Substitutions in a minibinder against a UPF0158 family protein

The binder covers a surface of the target, a UPF0158 family protein, made of short stretches of helix and the loops beside them. Lysines and arginines lie there among aromatic, polar and acidic residues. All structures and binding outcomes here are computed predictions, and none has been measured in an experiment.

Target sequence: MENKKALNIDIDELCSAMENSSYENEYYLDLKTGEILFLSEYMDDEETRKLRDQIEEESDRYEPIPKAESHEGYEDMQDFIATVEDERLAELLEVAINGRGAFRRFKDVLLRYPEERERWFQFKDERMQQRALEWLDDIGVTLDEE

Starting binder, 87 residues: GLSAEELADRIDEALYENGLRYIEVDVEKLSENVFVISVDPGERYLFDQDSPKGLVIRIPDGKYLILDRKTAEAEVVDEDYPLEKVN

The predicted pose of the binder on its target:
Amino acid sequence: MENKKALNIDIDELCSAMENSSYENEYYLDLKTGEILFLSEYMDDEETRKLRDQIEEESDRYEPIPKAESHEGYEDMQDFIATVEDERLAELLEVAINGRGAFRRFKDVLLRYPEERERWFQFKDERMQQRALEWLDDIGVTLDEE
Amino acid sequence: GLSAEELADRIDEALYENGLRYIEVDVEKLSENVFVISVDPGERYLFDQDSPKGLVIRIPDGKYLILDRKTAEAEVVDEDYPLEKVN
């Protein structure tokens, strides 16, 4: 196995890129600098064309940042419920995600449990960070803490 | 008129009936006949009932979510649906 590349990457920005990727908006990780680059299908100025050309020419340098998958949010709700100690809350959340409007009902239940609602936001953020770190590992990148 | 919650309920029902409850949808109402529909992270669509055509939203598994401009009814269709017929 080749040595991994050490890069200084803003993990919050990487998570945001994974979440904001769309059919028309692409994000790339610059493997030389750790910078995150954005290309919109709707941008057509000279700077953007130059960046597109560079990415095509130096394909080994620029790694496409994957789009967050639709099922991951639902899996996060399932996994969060498994951590809930309040049995009544866990039951209400389980019923919510197994019916219609799973995400909205899940959120509506949590509105009545403010501390668990805050814990859910942190849980979701941590899961996205974990996915970002796993992706970096898959492509052979380690974080440079300095 | 139609509330954001009522429209979201319709969309969620269509998704649920098609085995797609794992798709997150959010609806914001901007005016009497205009809504913003967010589908999964990164995808946002404007639904304007005064538009000459309904809204087609790409969703996972090669499917589309269709909103009729007059009735605001939601339907999930497969990739071979004739999208030019959407109103």
């Amino acid at each position: 196995m080749e040595n991994k590349k050490a890069l200084n990457i803003d993990i919050d920005e990487l998570c945001s890129a994974m979440e904001n990727s769309s059919y028309e908006n692409e994000y790339y990780l610059d493997l030389k600098t750790g910078e995150i680059l954005f290309l919109s299908e709707y941008m057509d100025d000279e700077e953007t064309r130059k960046l597109r050309d560079q990415i095509e020419e130096e394909s080994d340098r620029y790694e496409p940042i994957p789009k967050a998958e639709s099922h991951e949010g639902y899996e996060d709700m399932q996994d969060f419920i498994a951590t809930v100690e309040d049995e009544r809350l866990a039951e209400l959340l389980e019923v919510a995600i197994n019916g219609r409007g799973a995400f909205r009902r899940f959120k509506d239940v949590l509105l009545r449990y403010p501390e668990e609602r805050e814990r859910w936001f942190q849980f979701k953020d941590e899961r996205m960070q974990q996915r970002a770190l796993e992706w970096l590992d898959d492509i052979g990148v380690t974080l440079d803490e300095e | 008129g139609l509330s954001a919650e009522e429209l979201a309920d319709r969309i969620d029902e269509a998704l649920y009936e098609n085995g797609l409850r794992y798709i997150e949808v959010d609806v914001e109402k901007l005016s009497e006949n205009v809504f913003v529909i967010s589908v999964d992270p990164g995808e946002r669509y404007l639904f304007d009932q005064d538009s000459p055509k309904g809204l087609v939203i790409r969703i996972p598994d090669g499917k589309y979510l269709i909103l009729d401009r007059k009735t605001a009814e939601a339907e999930v269709v497969d990739e071979d649906y004739p999208l030019e017929k959407v109103n």

In the starting model, the binder's first helix lies along target residues G99, R100, G101 and R104. The loop that follows reaches target H71, Y74, N98, F103 and K107. A second binder loop and the adjoining strand meet target E19, S22, Y23, K67 and S70. Every substitution is in the binder, and each mutant is built on and compared with the baseline, the best design up to that point.

Mutant 1. Y16H changes a tyrosine in the binder's first helix that rests against target G99 and R100. Introducing Y16H is predicted to lower affinity for the target sharply. The mutant has no reliable placement on the target, so there are no new contacts to read. Glycine leaves its backbone exposed for a broad ring to lie on, and the smaller, more polar histidine probably covers this spot less well.

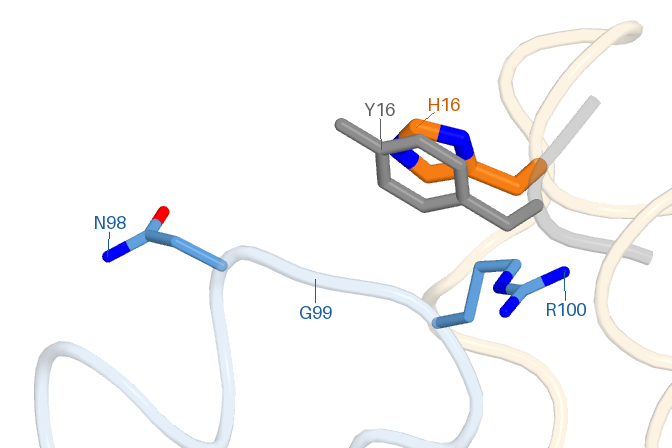
Y16H beside target N98, G99 and R100, with the old side chain in gray, the new one in orange and target residues in blue. Throughout, dashed lines are the polar contacts of just the one model drawn; the text counts only contacts that most of the models share.

Mutant 2. E24K/P60R alters binder E24, a loop residue that touches target F103 and forms a salt bridge with K107, and binder P60, a strand residue that only grazes target S70. In silico, the pair should weaken binding greatly. The complex no longer takes a dependable shape. A lysine facing K107 would turn attraction into repulsion, which is a plausible cause, but its effect cannot be separated from that of the new arginine.

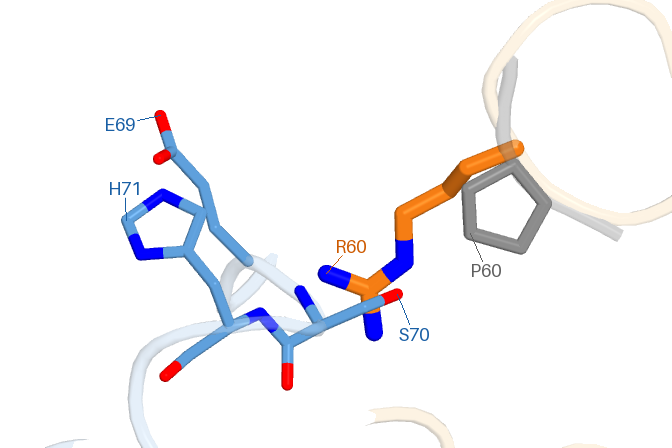
P60R near target E69, S70 and H71, with the mutant overlaid on the earlier design's pose.

Mutant 3. Y16W/E24P replaces the binder tyrosine over target G99 and R100, along with the glutamate that meets target F103 and K107. Swapping in both is expected to leave a much weaker binder. W16 still covers G99 and R100 and also reaches target N98, while P24 touches target S70 and F103 but has no charge to offer K107. The lost salt bridge, the proline's constraint on the loop or the bulkier ring could each be responsible.

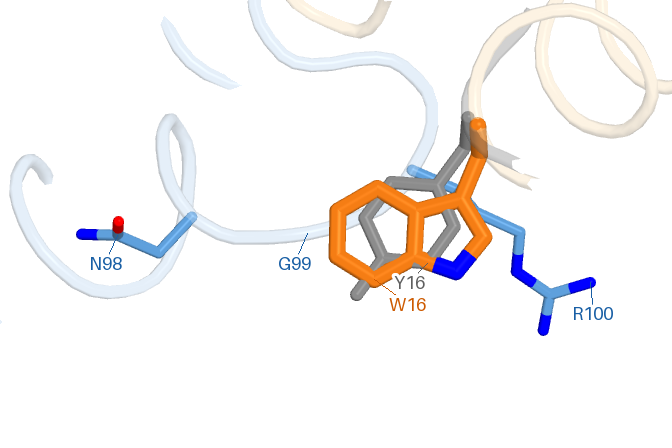
Y16W with target N98, G99 and R100.

Mutant 4. E17F changes a glutamate in the binder's first helix that has no consistent contact with the target. If E17F is introduced, the predicted verdict is severe impairment. The model cannot place this mutant with confidence, and the contacts do not explain why. A position outside the interface is evidently not always free to change.

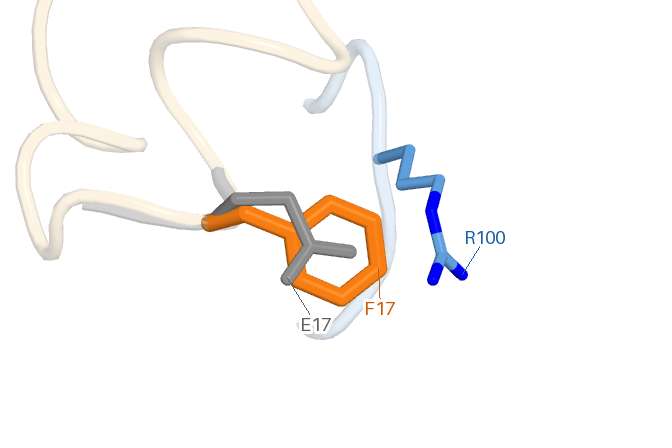
E17F near target R100, with the mutant overlaid on the earlier design's pose.

Mutant 5. E13D/D40N shortens binder E13, which lies against target R100 and pairs with its charge, and neutralizes binder D40, a loop residue that touches and hydrogen bonds to target S70. Introducing E13D/D40N raises the predicted affinity, and this mutant becomes the baseline. D13 keeps the salt bridge with R100, though it no longer lies against that residue. N40 only brushes target K67 and S70, and binder E43 loses a hydrogen bond to the backbone of target Y23. These thinner contacts do not account for the gain. Removing an acid near target E19 and E69 may help, but neither substitution can be credited separately.

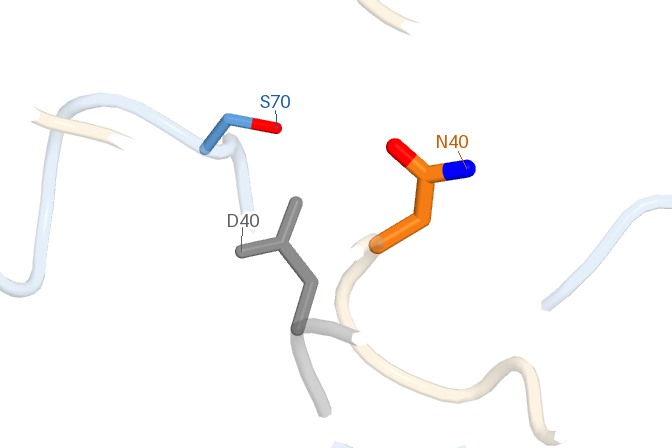
D40N next to target S70.

Mutant 6. P41N replaces a binder loop proline that sits against target A68 and S70 and hydrogen bonds through its backbone to K67. In silico, P41N should lower affinity for the target. N41 makes only glancing contact with target E19 and N20. Binder G42 loses its backbone hydrogen bond with E19, and binder R21 no longer leans on target N98, although binder P60 now touches S70. Proline restricts the backbone, so it probably holds this loop in a shape that lines up its hydrogen bonds.

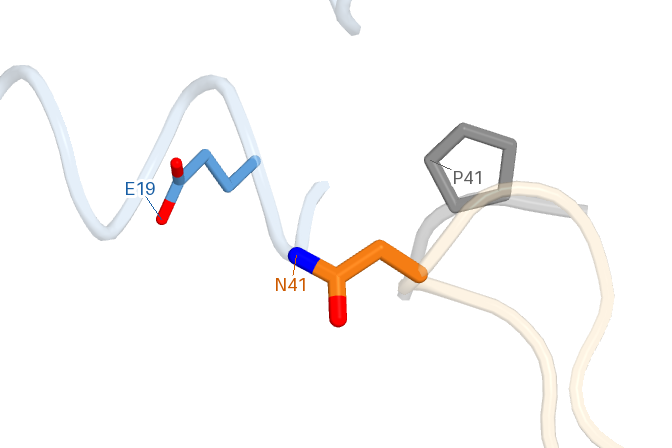
P41N near target E19, with the old binder overlaid on the new pose.

Mutant 7. Y16E/R21L changes the binder tyrosine on target G99 and R100, plus binder R21, a loop arginine that lies against target Y74 and N98 and hydrogen bonds to both and to the backbone of I97. Swapping in this pair is predicted to leave a far weaker binder. No trustworthy complex emerges. Leucine's side chain cannot donate the arginine's hydrogen bonds, and glutamate lacks the tyrosine's flat face, so either loss could be enough.

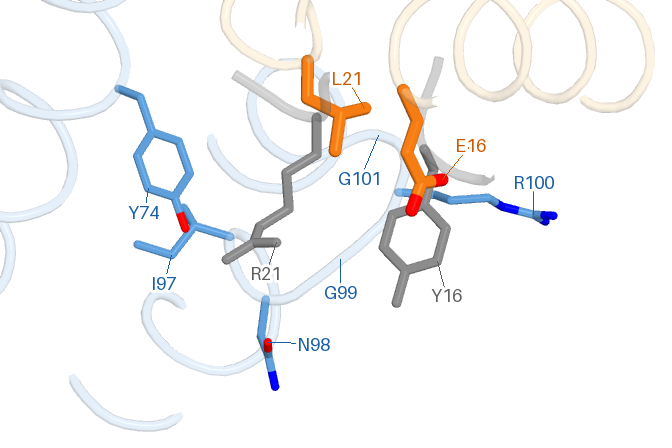
R21L and Y16E with target Y74, I97, N98, G99, R100 and G101.

Mutant 8. P41Q puts a longer amide in place of the binder proline that contacts target K67, A68 and S70. With Q41, the computed verdict for binding is heavy impairment. The glutamine merely skims target E19, N20 and K124, and binder R21 loses its hold on target I97 and N98. New contacts form between binder D26 and target K107, binder Y45 and target E24, and binder R58 and target Y23, but they do not compensate. As with asparagine, losing the proline seems to shift how the binder sits, with effects well beyond this loop.

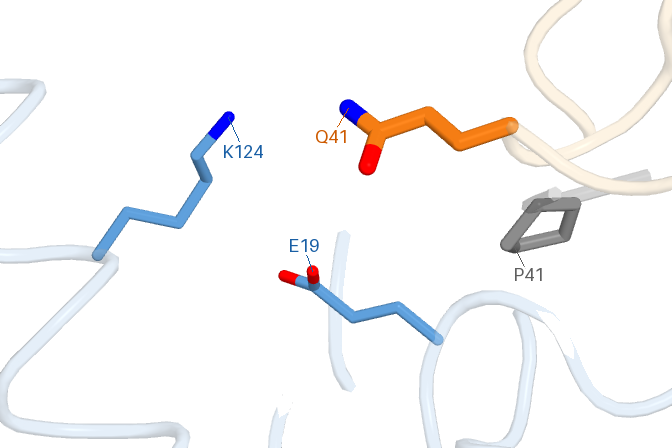
P41Q near target E19 and K124, with the old binder overlaid on the new pose.

Mutant 9. D12E/Y16D lengthens binder D12, which touches target G101 and forms a salt bridge with R104, and replaces the tyrosine one helical turn away, over target G99 and R100. Introducing D12E/Y16D lowers the modelled affinity by a wide margin. The binder's position on the target becomes uncertain. The histidine mutant makes the loss of Y16 a reasonable suspect, and an acid near R100 may be no substitute for the ring. The effect of D12E alone is unknown.

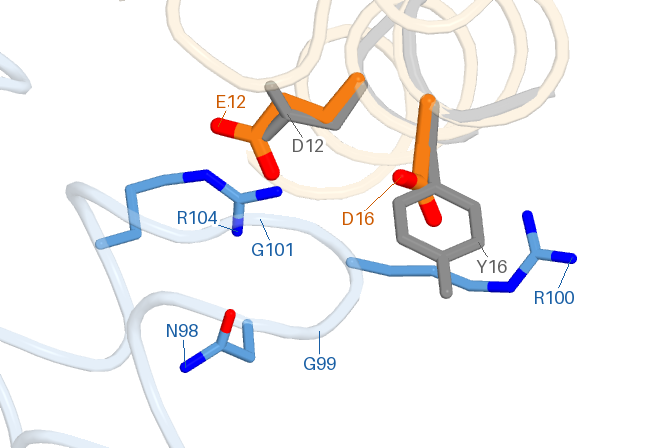
Y16D and D12E with target N98, G99, R100, G101 and R104, the mutant overlaid on the earlier design's pose.

Mutant 10. E24Q removes the charge but keeps the size of the binder glutamate that touches target F103 and pairs with K107. In silico, E24Q should weaken binding. Q24 stays against F103, but its salt bridge is gone. Binder D26 pairs with K107 instead, binder N40 hydrogen bonds to target S70, and binder P41 touches target E69, without making up the difference. Because the shape changes so little, the negative charge at position 24 probably matters, which also fits the lysine and proline mutants.

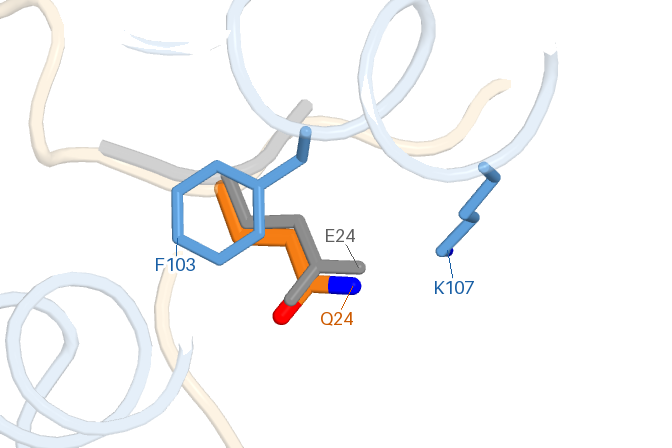
E24Q with target F103 and K107.

Mutant 11. Y22T/G42H changes binder Y22, a loop residue nestled against target S70, H71 and Y74, and binder G42, which shares a backbone-to-backbone hydrogen bond with target E19. Swapping in Y22T/G42H is expected to leave the binder much weaker. T22 keeps H71 and Y74 but loses S70, and H42 rests on target E19 and N20 without the backbone bond. Binder N40 settles against S70 and binder R58 against target Y23, while binder R21 comes away from target I97 and N98. The smaller residue at 22 may fill its site poorly, or a side chain at 42 may push the loop out of place.

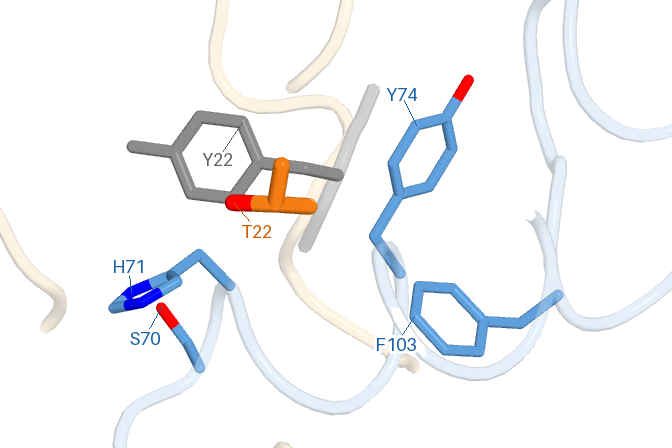
Y22T among target S70, H71, Y74 and F103.

Mutant 12. N40Q adds a methylene to the binder asparagine that lightly touches target K67 and S70. If N40Q is introduced, the predicted verdict is improvement, and the mutant becomes the baseline, with D13 retained. Q40 hydrogen bonds to S70 through its backbone. Binder P41 trades its contact with S70 for target E19 and E69, and binder E43 regains its hydrogen bond to the backbone of target Y23. Since the glutamine side chain has no clear partner, the benefit probably comes from better seating of the whole loop.

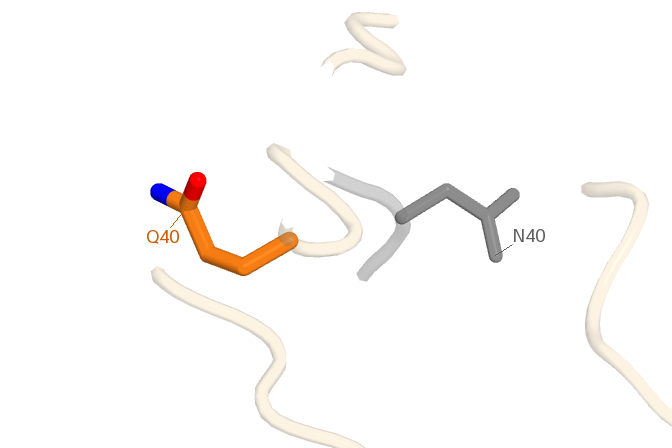
N40Q, with the old binder overlaid on the new pose and no target residue near enough to draw.

Mutant 13. D13Y/E43H replaces two binder acids. D13 pairs with target R100. E43, on a strand, lies against target S22, Y23 and K67, hydrogen bonds to the Y23 backbone and forms a salt bridge with K67, though it is also close to the like charge of target E24. Introducing D13Y/E43H is predicted to cut affinity steeply. The model finds no convincing arrangement for the complex. Both R100 and K67 lose an acidic partner, a likely cause that cannot be divided between the substitutions.

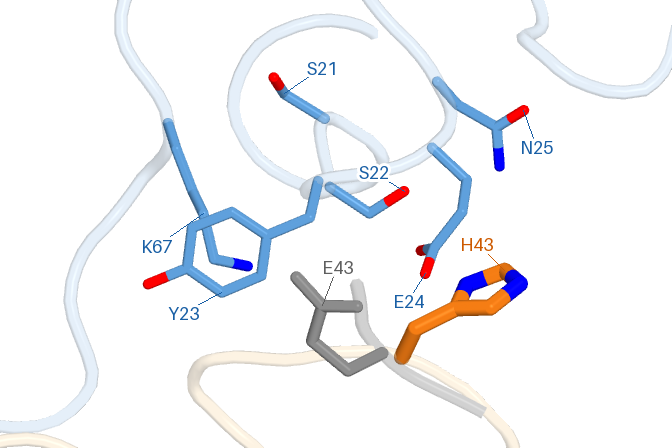
E43H with target S21, S22, Y23, E24, N25 and K67, the mutant overlaid on the earlier design's pose.

Mutant 14. E43D keeps the charge but shortens the binder glutamate that reaches target S22, Y23 and K67. In silico, E43D should lower affinity greatly. D43 touches only S22, with neither the K67 salt bridge nor the bond to the Y23 backbone, and binder R21 again loses target I97 and N98. Together with the histidine mutant, this suggests that the site needs both the charge and the reach of glutamate. The same shortening at position 13 preserves its salt bridge, so how conservative a substitution is depends on the site.

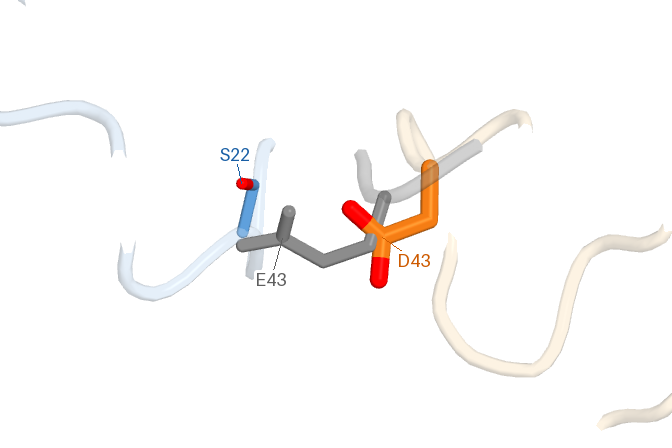
E43D beside target S22, with the old binder overlaid on the new pose.

Mutant 15. E5Y changes a glutamate early in the binder's first helix that makes only slight contact with target R104. Swapping in E5Y is predicted to leave a far weaker binder. The mutant has no well-defined position on the target, which so small a contact does not explain. The acid may add to the helix's general attraction to R104, or help stabilize the helix itself.

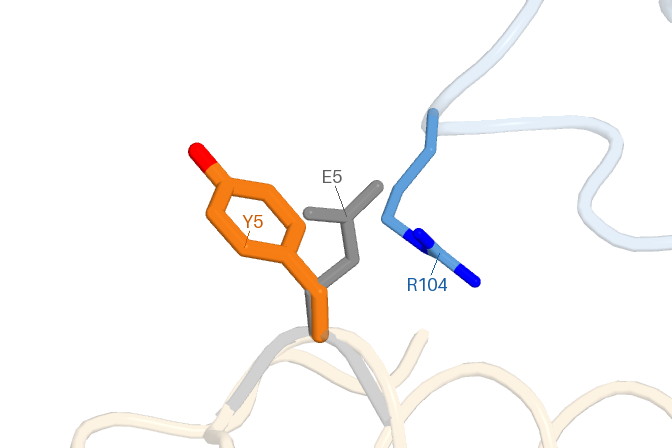
E5Y near target R104, with the mutant overlaid on the earlier design's pose.

Mutant 16. D26E/D61K lengthens binder D26, a strand residue at the fringe of target K107, and reverses the charge of binder D61, a loop residue with no lasting target contact. With both introduced, the computed verdict is impairment. E26 forms a salt bridge with K107, and K61 finds no steady partner. Binder P41 returns to target S70, but binder Y22 and Q40 lose their contacts with that serine, and binder R58 leaves target Y23. These losses may outweigh the new salt bridge, although it is unclear which substitution causes them.

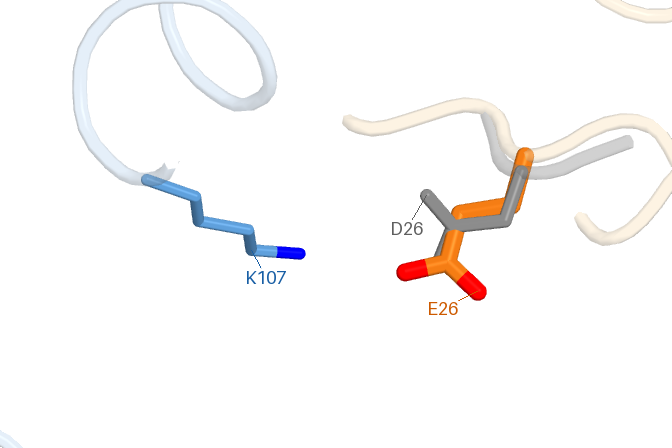
D26E with target K107.

Mutant 17. P41V/G42N replaces binder P41, which now sits against target E19, A68 and E69 and hydrogen bonds through its backbone to K67, and binder G42, whose backbone bonds to that of E19. Introducing P41V/G42N strongly reduces the predicted affinity. No reliable binding geometry remains. Proline and glycine have unusual backbone preferences, so the pair probably sets a turn that other residues reproduce poorly, in line with the earlier mutants at both positions.

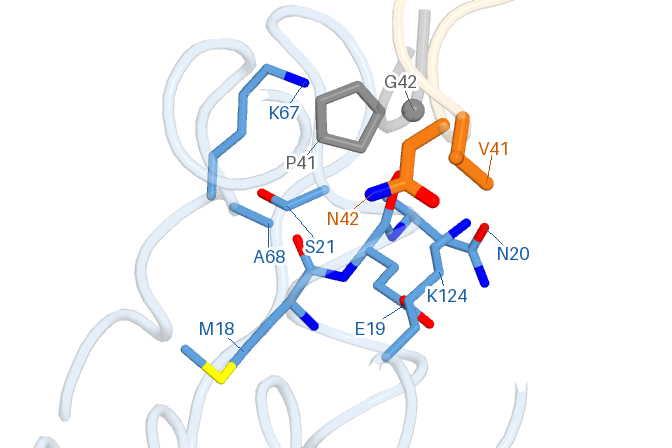
P41V and G42N with target M18, E19, N20, S21, K67, A68 and K124, the mutant overlaid on the earlier design's pose.

The best design overall is mutant 12, which differs from the start by E13D/D40Q. It is predicted to bind better than the starting design, and its interface is modelled with confidence.

Final binder: GLSAEELADRIDDALYENGLRYIEVDVEKLSENVFVISVQPGERYLFDQDSPKGLVIRIPDGKYLILDRKTAEAEVVDEDYPLEKVN

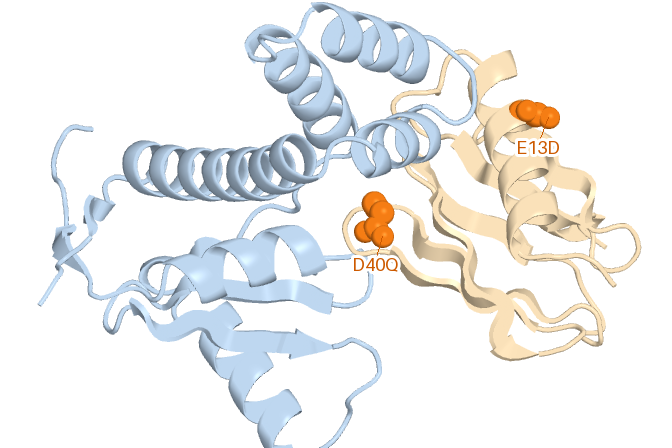
The whole final complex, with the target in pale blue, the binder in pale orange and side chains that differ from the start as orange spheres.

Against this target, the predictions favor acids placed to meet its basic residues: binder D9 and D12 at target R104, D13 at R100, E24 at K107 and E43 at K67. The evidence is clearest for E24, where a neutral amide falls short, and for E43, where a shorter acid does. They also favor tyrosine at binder position 16, lying over target G99 and R100. Binder Y22 against target S70, H71 and Y74, and binder R21 bonded to target Y74, I97 and N98, look worth keeping, though each is changed only alongside another residue. The contacts of R21 with I97 and N98 disappear in several mutants predicted to be much weaker.

In the loop facing target E19 and K67 to S70, the predictions favor neutral glutamine at binder position 40, followed by proline and glycine, with hydrogen bonds made through the backbone. They argue against replacing that proline and glycine, removing the charge at 24, shortening the acid at 43, or putting aromatic rings in place of the helix glutamates at 5 and 17. A new contact is no assurance of better predicted binding when established ones are lost elsewhere.